# Minibinder design against UPF0102 protein A3I72_08485

The target was UPF0102 protein A3I72_08485 from the Nitrospinae/Tectomicrobia group, and the sequence used may represent one domain of it.

Target sequence: MAREPARSGGARGEEAAGRHLEKCGYRILVRNYRGPRYEVDIVAEEKGVLAFVEVKTRRPGEDESGLLAVGPAKQHRIRRAAEHYLLTHPEARSAFCRFDVVIVEAGPGGEARPLRLLRDAFR

Starting minibinder, 89 residues: GLTGEQKKKIEELIKQLGDRKVAKEAAKELIEFFKNVEPSEEVRQKVLKEIAKLGKKYAGKLTEEEIEAFLDINDILYDAKLSDYEALQ

Folding the sequences together gives this model.
């Protein structure tokens, strides 16, 4: 097995989420879309819907239901990222926007596996 | 409350949002008004419409400072909409 340089668990989780989204029919547009006061892990398109996706990593023993809830401060930063994207990509402006969550499970060998995709996780 | 003169100023600022030369400053002035008075749905829609027009016309050409001002006013307009959050339940 070829070993790559060590990566943070977040980076592996985001890569795994992206691959999973593609298998689910999403088209990845941008990864790590962020600036001083906005952020979202993945911007993607699914069947004409513009999805702003947050990736959550589940630790062993961690309750999945708590991961599905995106706190108000994070929702604000993600929503702000969506507005920034629309201001800089006018062709996307007429698309229906959706906020999704992907939960990935951290494996013992550092592998991240998709566990759940929740469409329309918050408004 | 707002005087008739202040209402006229708000309408002028909304018009200025469509003019890139002054749009950033117009947005900042509108933010100051909206900190003290919640915009009506009609005013909210007019502001969002002008920002969308500017974004379409100058896609990829806006400075980060211009974008930041528009994000800031969008945040305030979104918060005003959230005051009606019971319709979402």
């Amino acid at each position: 097995m070829a070993r790559e340089p060590a990566r943070s668990g977040g980076a592996r989780g985001e890569e795994a989420a992206g691959r999973h989204l593609e298998k689910c029919g999403y088209r990845i547009l941008v990864r790590n879309y962020r600036g001083p006061r906005y952020e979202v892990d993945i911007v993607a398109e699914e069947k004409g819907v513009l999805a702003f996706v947050e990736v959550k990593t589940r630790r062993p023993g961690e309750d999945e239901s708590g991961l599905l809830a995106v706190g108000p401060a994070k929702q604000h930063r993600i929503r702000r990222a969506a507005e920034h994207y629309l201001l800089t990509h006018p062709e996307a402006r007429s698309a229906f926007c959706r906020f999704d969550v992907v939960i990935v499970e951290a494996g013992p060998g550092g592998e991240a596996r998709p566990l759940r995709l929740l469409r329309d996780a918050f408004r | 409350g707002l005087t008739g003169e202040q209402k006229k100023k708000i309408e002028e600022l909304i018009k200025q949002l469509g003019d890139r030369k002054v749009a950033k400053e117009a947005a900042k002035e509108l933010i100051e008004f909206f900190k003290n008075v919640e915009p009506s749905e009609e005013v909210r829609q007019k502001v969002l419409k002008e920002i969308a027009k500017l974004g379409k016309k100058y896609a990829g050409k806006l400075t980060e400072e211009e974008i930041e001002a528009f994000l800031d006013i969008n945040d305030i307009l979104y918060d005003a909409k959230l005051s009606d959050y019971e319709a979402l339940q």

The target's site centred on a helical stretch carrying His76, Arg79, Arg80, Glu83, His84 and Leu87, with Arg37, Pro90 and Arg123 in nearby loops. All structures and binding effects described here were predicted by computation, and none was measured.

The starting binder engaged mainly through helix 4. Its Glu68, Asp72 and Asp75 formed salt bridges with target arginines, its Glu64 hydrogen-bonded to target His84, and its Leu71 lay against the target helix. Every edit below was made in the binder, on the best design so far.

## 1. Ala52Tyr, Glu68Tyr and Leu71Tyr

Ala52 in helix 3 had no stable contact. In helix 4, Glu68 paired with target Arg37 and Arg80, while Leu71 rested against target Arg80, Glu83, His84 and Leu87. With all three changed to tyrosine, predicted binding went down sharply, and the starting design was retained.

The variant could not be placed reliably on the target. Removing an acid beside arginines while adding bulky rings may have disrupted the fit, though no single edit could be blamed.

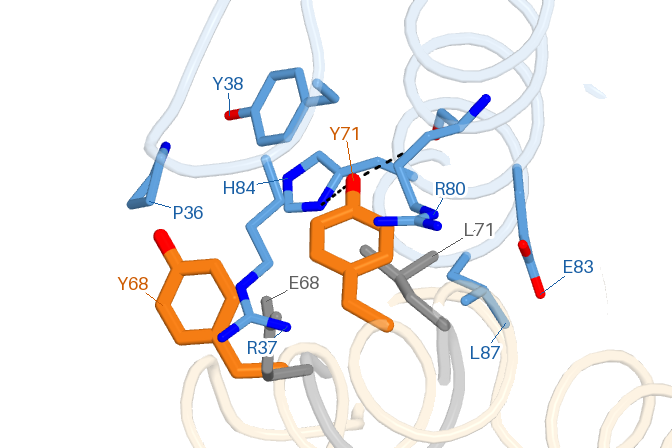
Leu71Tyr and Glu68Tyr, with old side chains in gray, new ones in orange, and target residues including Arg37, Arg80 and His84 in blue. Only one of the repeated predictions is pictured each time, with dashes for its possible hydrogen bonds; some don't hold up in repeat predictions, and the text doesn't count them.

## 2. Ala27Val, Ile51Met and Tyr78Phe

Ala27 in helix 2 had no lasting contact, and Ile51 in helix 3 grazed target Leu87. Tyr78 in helix 4 lay against target Arg79, hydrogen-bonding to it and to the Arg123 backbone. The predicted outcome, compared with the starting design, was a gain, and all three edits were kept.

None of the new residues held a steady contact, but binder Ala59 and Leu62 now met target Leu87. The benefit may therefore have been indirect, through better seating of their loop.

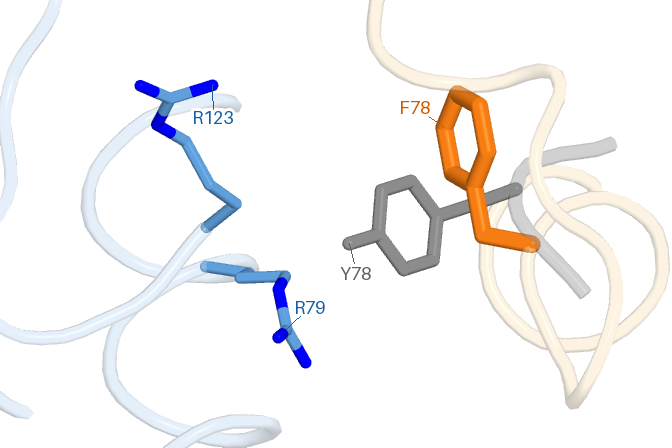
Tyr78Phe with target Arg79 and Arg123.

## 3. Leu71Phe

At this stage Leu71 rested only against target Glu83. Leu71Phe, placed in the best design so far, shifted predicted binding favorably and was carried forward.

The ring reached target Arg37, Tyr38, Arg80 and His84, and binder Glu64 also settled against that histidine. A broad aromatic face probably filled this patch better, outweighing the packing lost by binder Ala59 and Asp75.

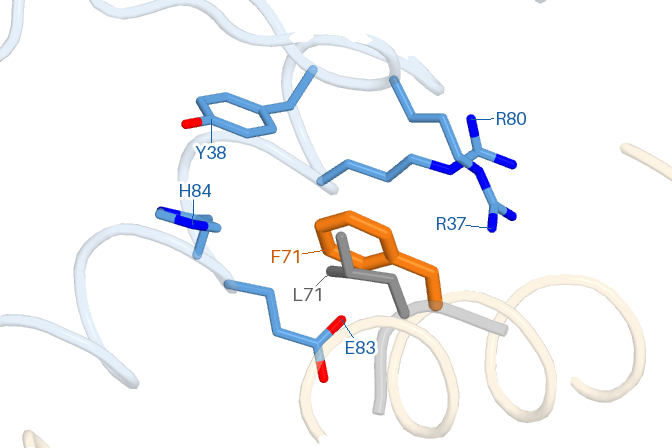
Leu71Phe with target Arg37, Tyr38, Arg80, Glu83 and His84.

## 4. Glu38Pro and Phe71Leu

Binder Glu38 sat in a loop without a stable contact, while Phe71 touched target Arg37, Tyr38, Arg80 and His84. Checked in silico, the pair looked like a downgrade and was dropped.

The binder shifted position. Leu71 met target Arg80, Glu83 and His84 but missed Arg37 and Tyr38, and binder Asp75 lost its salt bridge to target Arg37. The smaller side chain was a plausible cause, although the proline could have contributed.

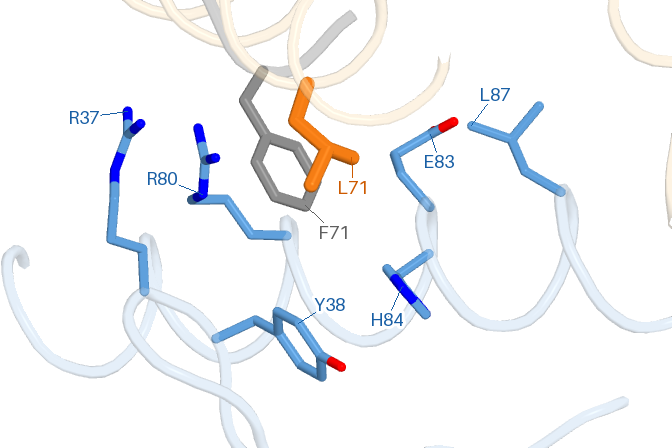
Phe71Leu with target Arg37, Tyr38, Arg80, Glu83, His84 and Leu87.

## 5. Ala59Gln

Ala59, in the loop between helices 3 and 4, lay against target Pro90. The computed verdict on Ala59Gln was strongly detrimental, so alanine stayed.

No dependable binding arrangement emerged. This lone edit suggested that the loop approached the target too closely to accommodate a longer, polar side chain.

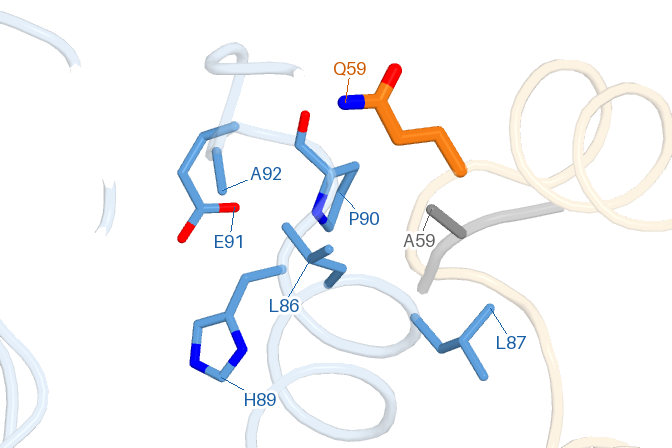
Ala59Gln laid onto the earlier design's pose, with target residues including Leu87, His89 and Pro90.

## 6. Lys21Glu and Glu25Lys

Neither of these helix 2 residues touched the target consistently. Against the best design so far, the variant ranked higher for predicted binding, and both edits were adopted.

The new side chains also stayed off the interface, and the net charge was unchanged. The contacts did not explain the gain.

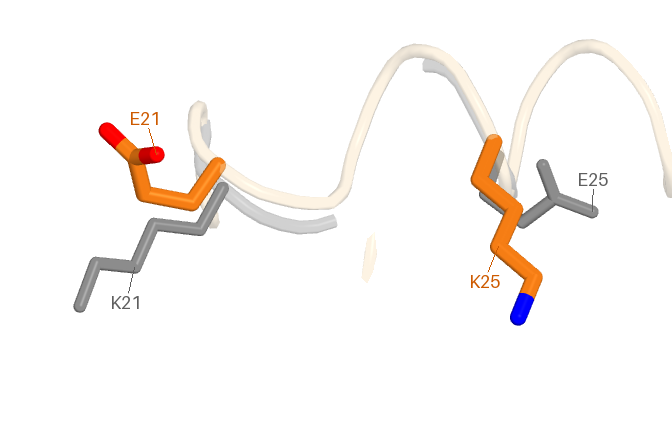
Lys21Glu and Glu25Lys, with no target residue near enough to draw.

## 7. Gly55Tyr and Leu62Lys

Gly55 in helix 3 brushed target Leu87, and loop residue Leu62 leaned on the same side chain. When both edits were made, predicted binding fell steeply, and neither was kept.

The variant had no reliable placement on the target. Lysine would have put a charge against a hydrophobic partner, and tyrosine may have crowded the same spot, but their effects were not separated.

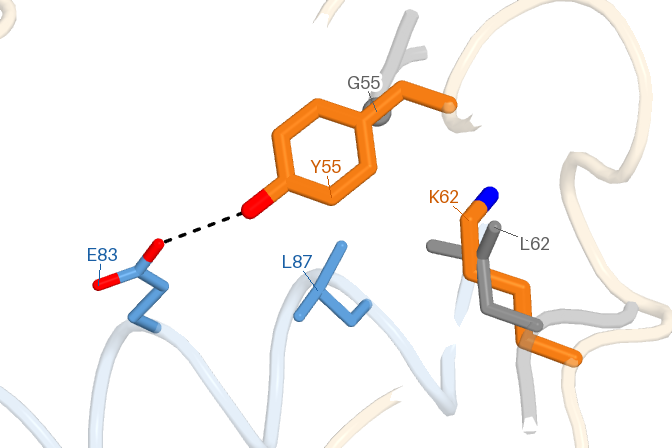
Gly55Tyr and Leu62Lys with target Glu83 and Leu87.

## 8. Phe71Leu

Phe71 still spanned target Arg37, Tyr38, Arg80 and His84. The predicted outcome for Phe71Leu alone, relative to the best design so far, was a loss, and phenylalanine was retained.

Leu71 touched only target Glu83, and binder Glu64 lost its packing against target His84. In this arrangement of the complex, leucine seemed too small to cover the patch.

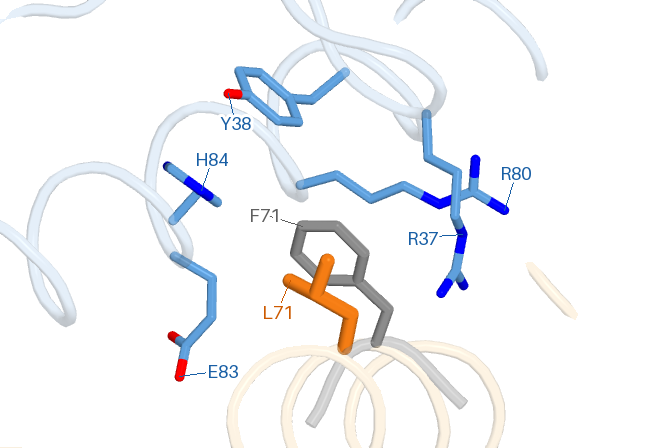
Phe71Leu with target Arg37, Tyr38, Arg80, Glu83 and His84.

## 9. Lys56Gln and Glu64Gln

Lys56 in helix 3 only just reached target Arg93, while Glu64 in helix 4 lay against target His84 and hydrogen-bonded to it. Together the edits shifted predicted binding very unfavorably and were discarded.

Gln56 made fuller contact with target Arg93, but Gln64 no longer held the target. An acid may have been a better partner for the histidine than a neutral amide, although neither edit was tested alone.

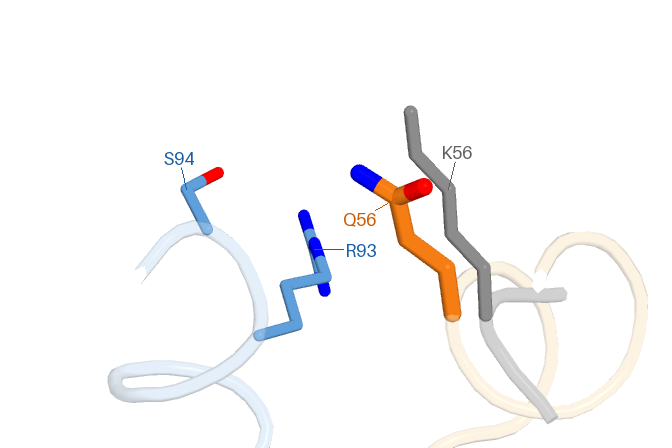
Lys56Gln with target Arg93 and Ser94.

## 10. Arg20Ser and Ala69Ile

Neither Arg20, in a loop, nor Ala69, in helix 4, had a persistent target contact. Checked computationally, the pair looked like an upgrade and was carried forward.

Both positions remained off the interface, but the binder moved on the target. In helix 3, Leu48 gained contact with target Ala82, and Arg44 with target Arg79 despite their like charges. Binder Gly60 and Leu62 let go of target Leu87. Greater use of helix 3 may have supplied the gain, though how the edits caused the move was unclear.

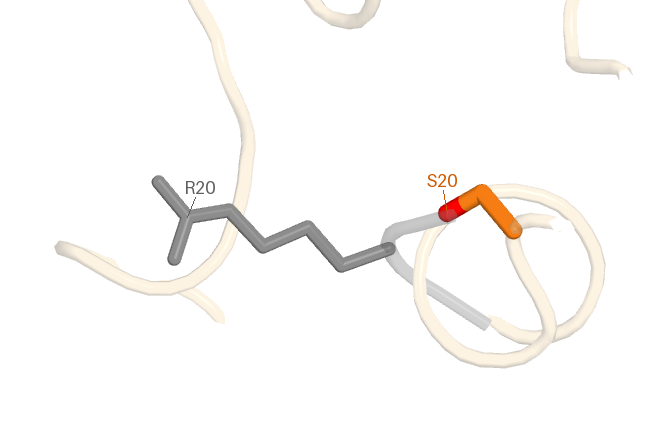
Arg20Ser with the old binder laid onto the new pose and no target residue near enough to draw.

## 11. Lys25Glu and Phe71Leu

These edits restored two starting residues. Lys25 had no stable contact, and Phe71 now lay against target Arg80, Glu83, His84 and Leu87. The computed verdict was beneficial, and both reversions were kept.

Leu71 fitted against target Arg80 and His84, and the backbone of binder Glu68 gained a hydrogen bond to that arginine. Unlike in variants 4 and 8, the ring had already left target Arg37 and Tyr38, so its reach may no longer have helped. A contribution from Lys25Glu could not be excluded.

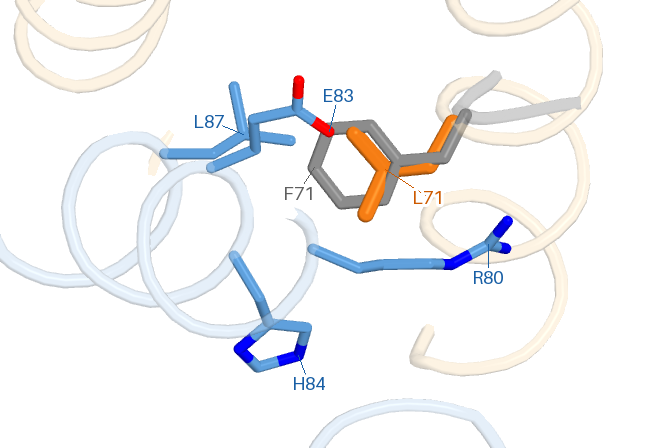
Phe71Leu with target Arg80, Glu83, His84 and Leu87.

## 12. Gly55Tyr and Leu71Gln

Gly55 skimmed target Leu86, Leu87 and Pro90, while Leu71 touched target Arg80 and His84. Compared with the best design so far, the variant ranked lower for predicted binding and was set aside.

Tyr55 lay across target Glu83, Leu86 and Leu87, and Gln71 hydrogen-bonded to target Glu83 and the Arg80 backbone. However, binder Arg44 and Gln45 lost hydrogen bonds to the target backbone, and Leu48 left target Ala82. Tyrosine may have wedged helix 3 outward, or glutamine may have been a poor substitute for hydrophobic packing.

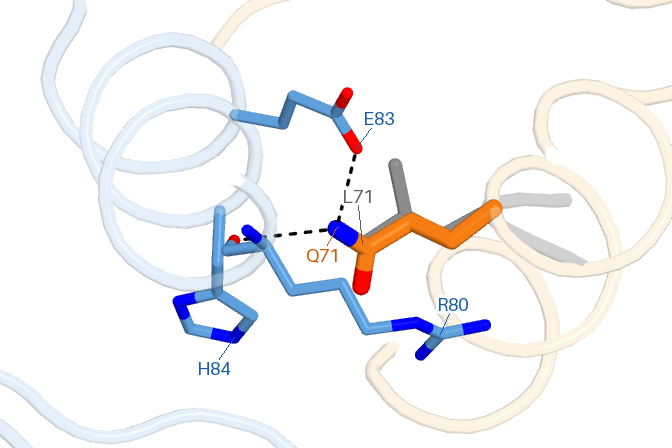
Leu71Gln with target Arg80, Glu83 and His84.

## 13. Leu48Arg and Phe70Ser

Leu48 nestled among target Ala82, Glu83, Leu86, Cys97 and Phe99, and Phe70 in helix 4 touched target Leu87. With both edits made, predicted binding stayed about level, and they were not adopted.

Ser70 made no lasting contact. Arg48 still met target Leu86, Cys97 and Phe99 and hydrogen-bonded to the Arg123 backbone, though it approached the like charge of target Arg79. Its hydrocarbon stem probably stood in for leucine, while its new bond may have offset those lost by binder Arg44 and Gln45.

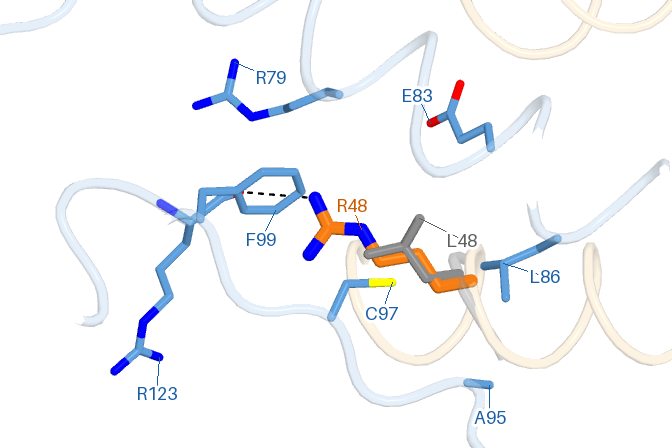
Leu48Arg with target residues including Arg79, Leu86, Cys97, Phe99 and Arg123.

## 14. Leu54Asn and Leu71Glu

Leu54 in helix 3 grazed target Leu87, and Leu71 rested on target Arg80 and His84. The modelled outcome against the best design so far was a loss, so both leucines stayed.

Asn54 remained marginal. Glu71 formed a salt bridge with target Arg80 and a hydrogen bond with target His84, but binder Glu64 lost its own bond to that histidine. As with Gln71, the new polar bonds may not have repaid the cost of shedding water, although Leu54Asn could also have mattered.

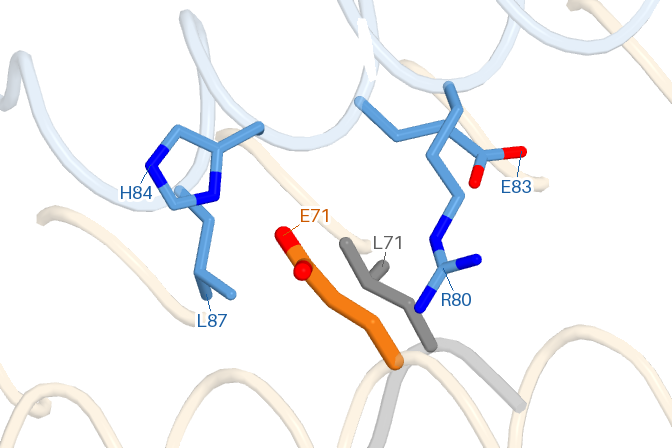
Leu71Glu with target Arg80, Glu83, His84 and Leu87.

## 15. Arg44Pro

Arg44 in helix 3 lay against target Arg79 and Arg123 and hydrogen-bonded to the latter's backbone. Arg44Pro left predicted binding roughly where it was and was not carried forward.

Proline scarcely reached target Arg123, while binder Phe78 picked up contact with target Arg79. Relief of charge repulsion may have balanced the lost interactions.

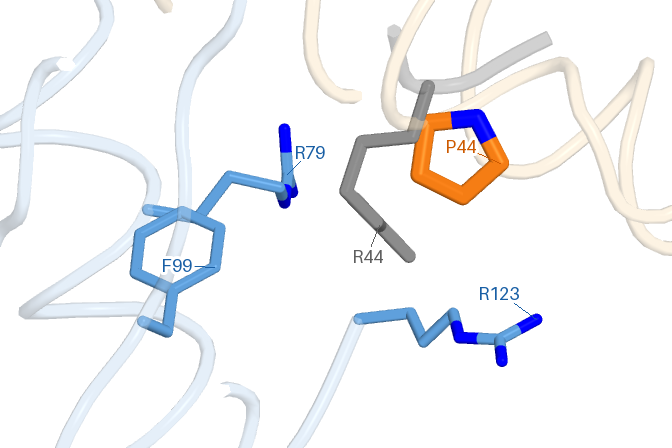
Arg44Pro with target Arg79, Phe99 and Arg123.

## 16. Arg44Pro and Tyr58Met

Arg44 again started beside target Arg79 and Arg123, while Tyr58 in helix 3 had no consistent contact. In silico the pair looked like a wash, and the best design so far stood.

The Pro44 backbone hydrogen-bonded to target Arg79, and Met58 stayed off the interface. Together with variant 15, this suggested that neither original side chain was essential.

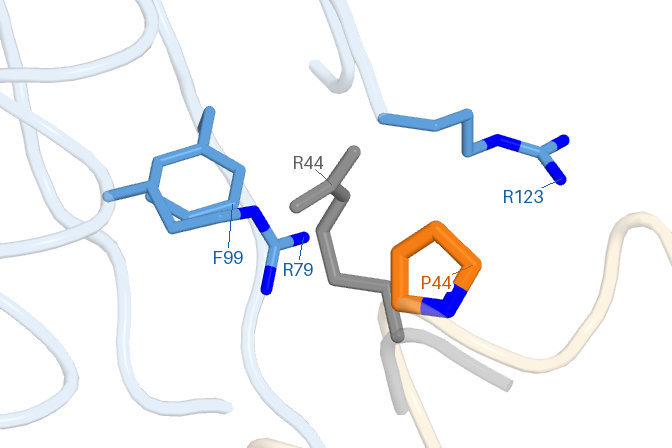
Arg44Pro in the paired variant, with target Arg79, Phe99 and Arg123.

## 17. Gln45Ile and Lys49Val

In helix 3, Gln45 hydrogen-bonded to the backbone of target Cys97, and Lys49 touched target Ala95. The computed verdict was essentially inconsequential, and neither edit was kept.

Ile45 had no stable contact, and Val49 only brushed target Ala95. The original interactions probably contributed little, as is common for contacts exposed to water.

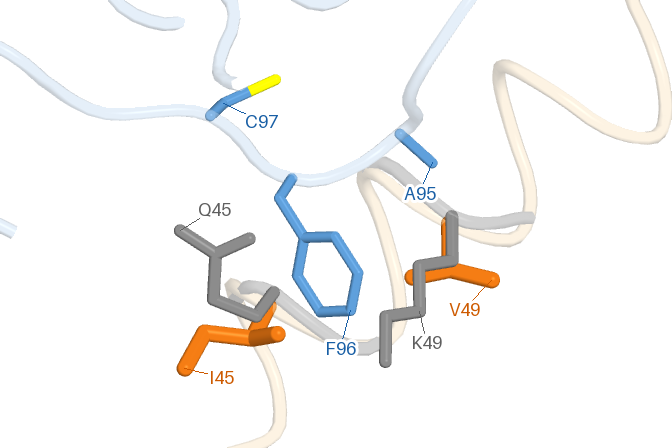
Gln45Ile and Lys49Val with target Ala95, Phe96 and Cys97.

## The resulting design and the target's preferences

Variant 11 was the best overall and ranked far above the start for predicted binding. It carried Arg20Ser, Lys21Glu, Ala27Val, Ile51Met, Ala69Ile and Tyr78Phe.

Final sequence: GLTGEQKKKIEELIKQLGDSEVAKEAVKELIEFFKNVEPSEEVRQKVLKEMAKLGKKYAGKLTEEEIEIFLDINDILFDAKLSDYEALQ

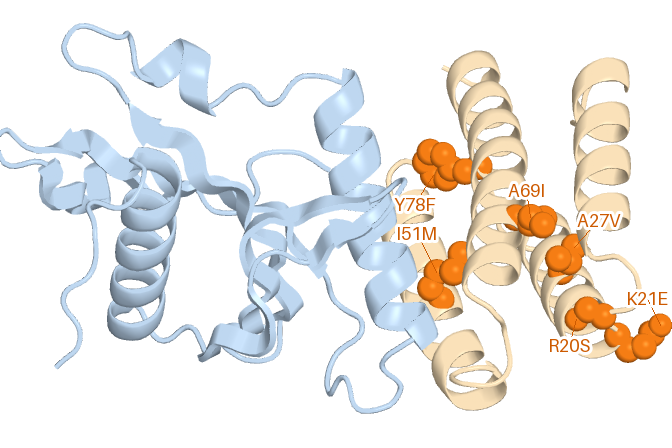
The whole final complex, with the target in pale blue, the binder in pale orange, and side chains that differ from the start as orange spheres.

The final interface was predicted with confidence. Among the changed residues, only Met51 held a steady contact, with target Glu83, so much of the improvement appeared to be indirect.

On binder helix 4, the predictions favored acids around a hydrophobic centre. Glu68, Asp72 and Asp75 paired with target Arg80, Asp72 also reached target Arg37, and Glu64 bonded to target His84. Binder position 71 did best with a nonpolar side chain suited to the pose: phenylalanine while it could reach target Arg37 and Tyr38, and leucine in the final arrangement.

On helix 3 and the following loop, the favored design placed Leu48 in the mostly hydrophobic patch around target Leu86 and Phe99, and kept binder positions 52, 55 and 59 small. Binder positions 44, 45 and 49 tolerated change, as did 48 and 70 in a variant that kept a long side chain at 48.

The predictions argued most directly against glutamine at binder position 59. With less certainty, because the edits came in combinations, they also disfavored removing the acids at 64 or 68, placing tyrosine at 52 or 55, putting lysine at 62 while it faced target Leu87, and making 71 polar, even when that added hydrogen bonds.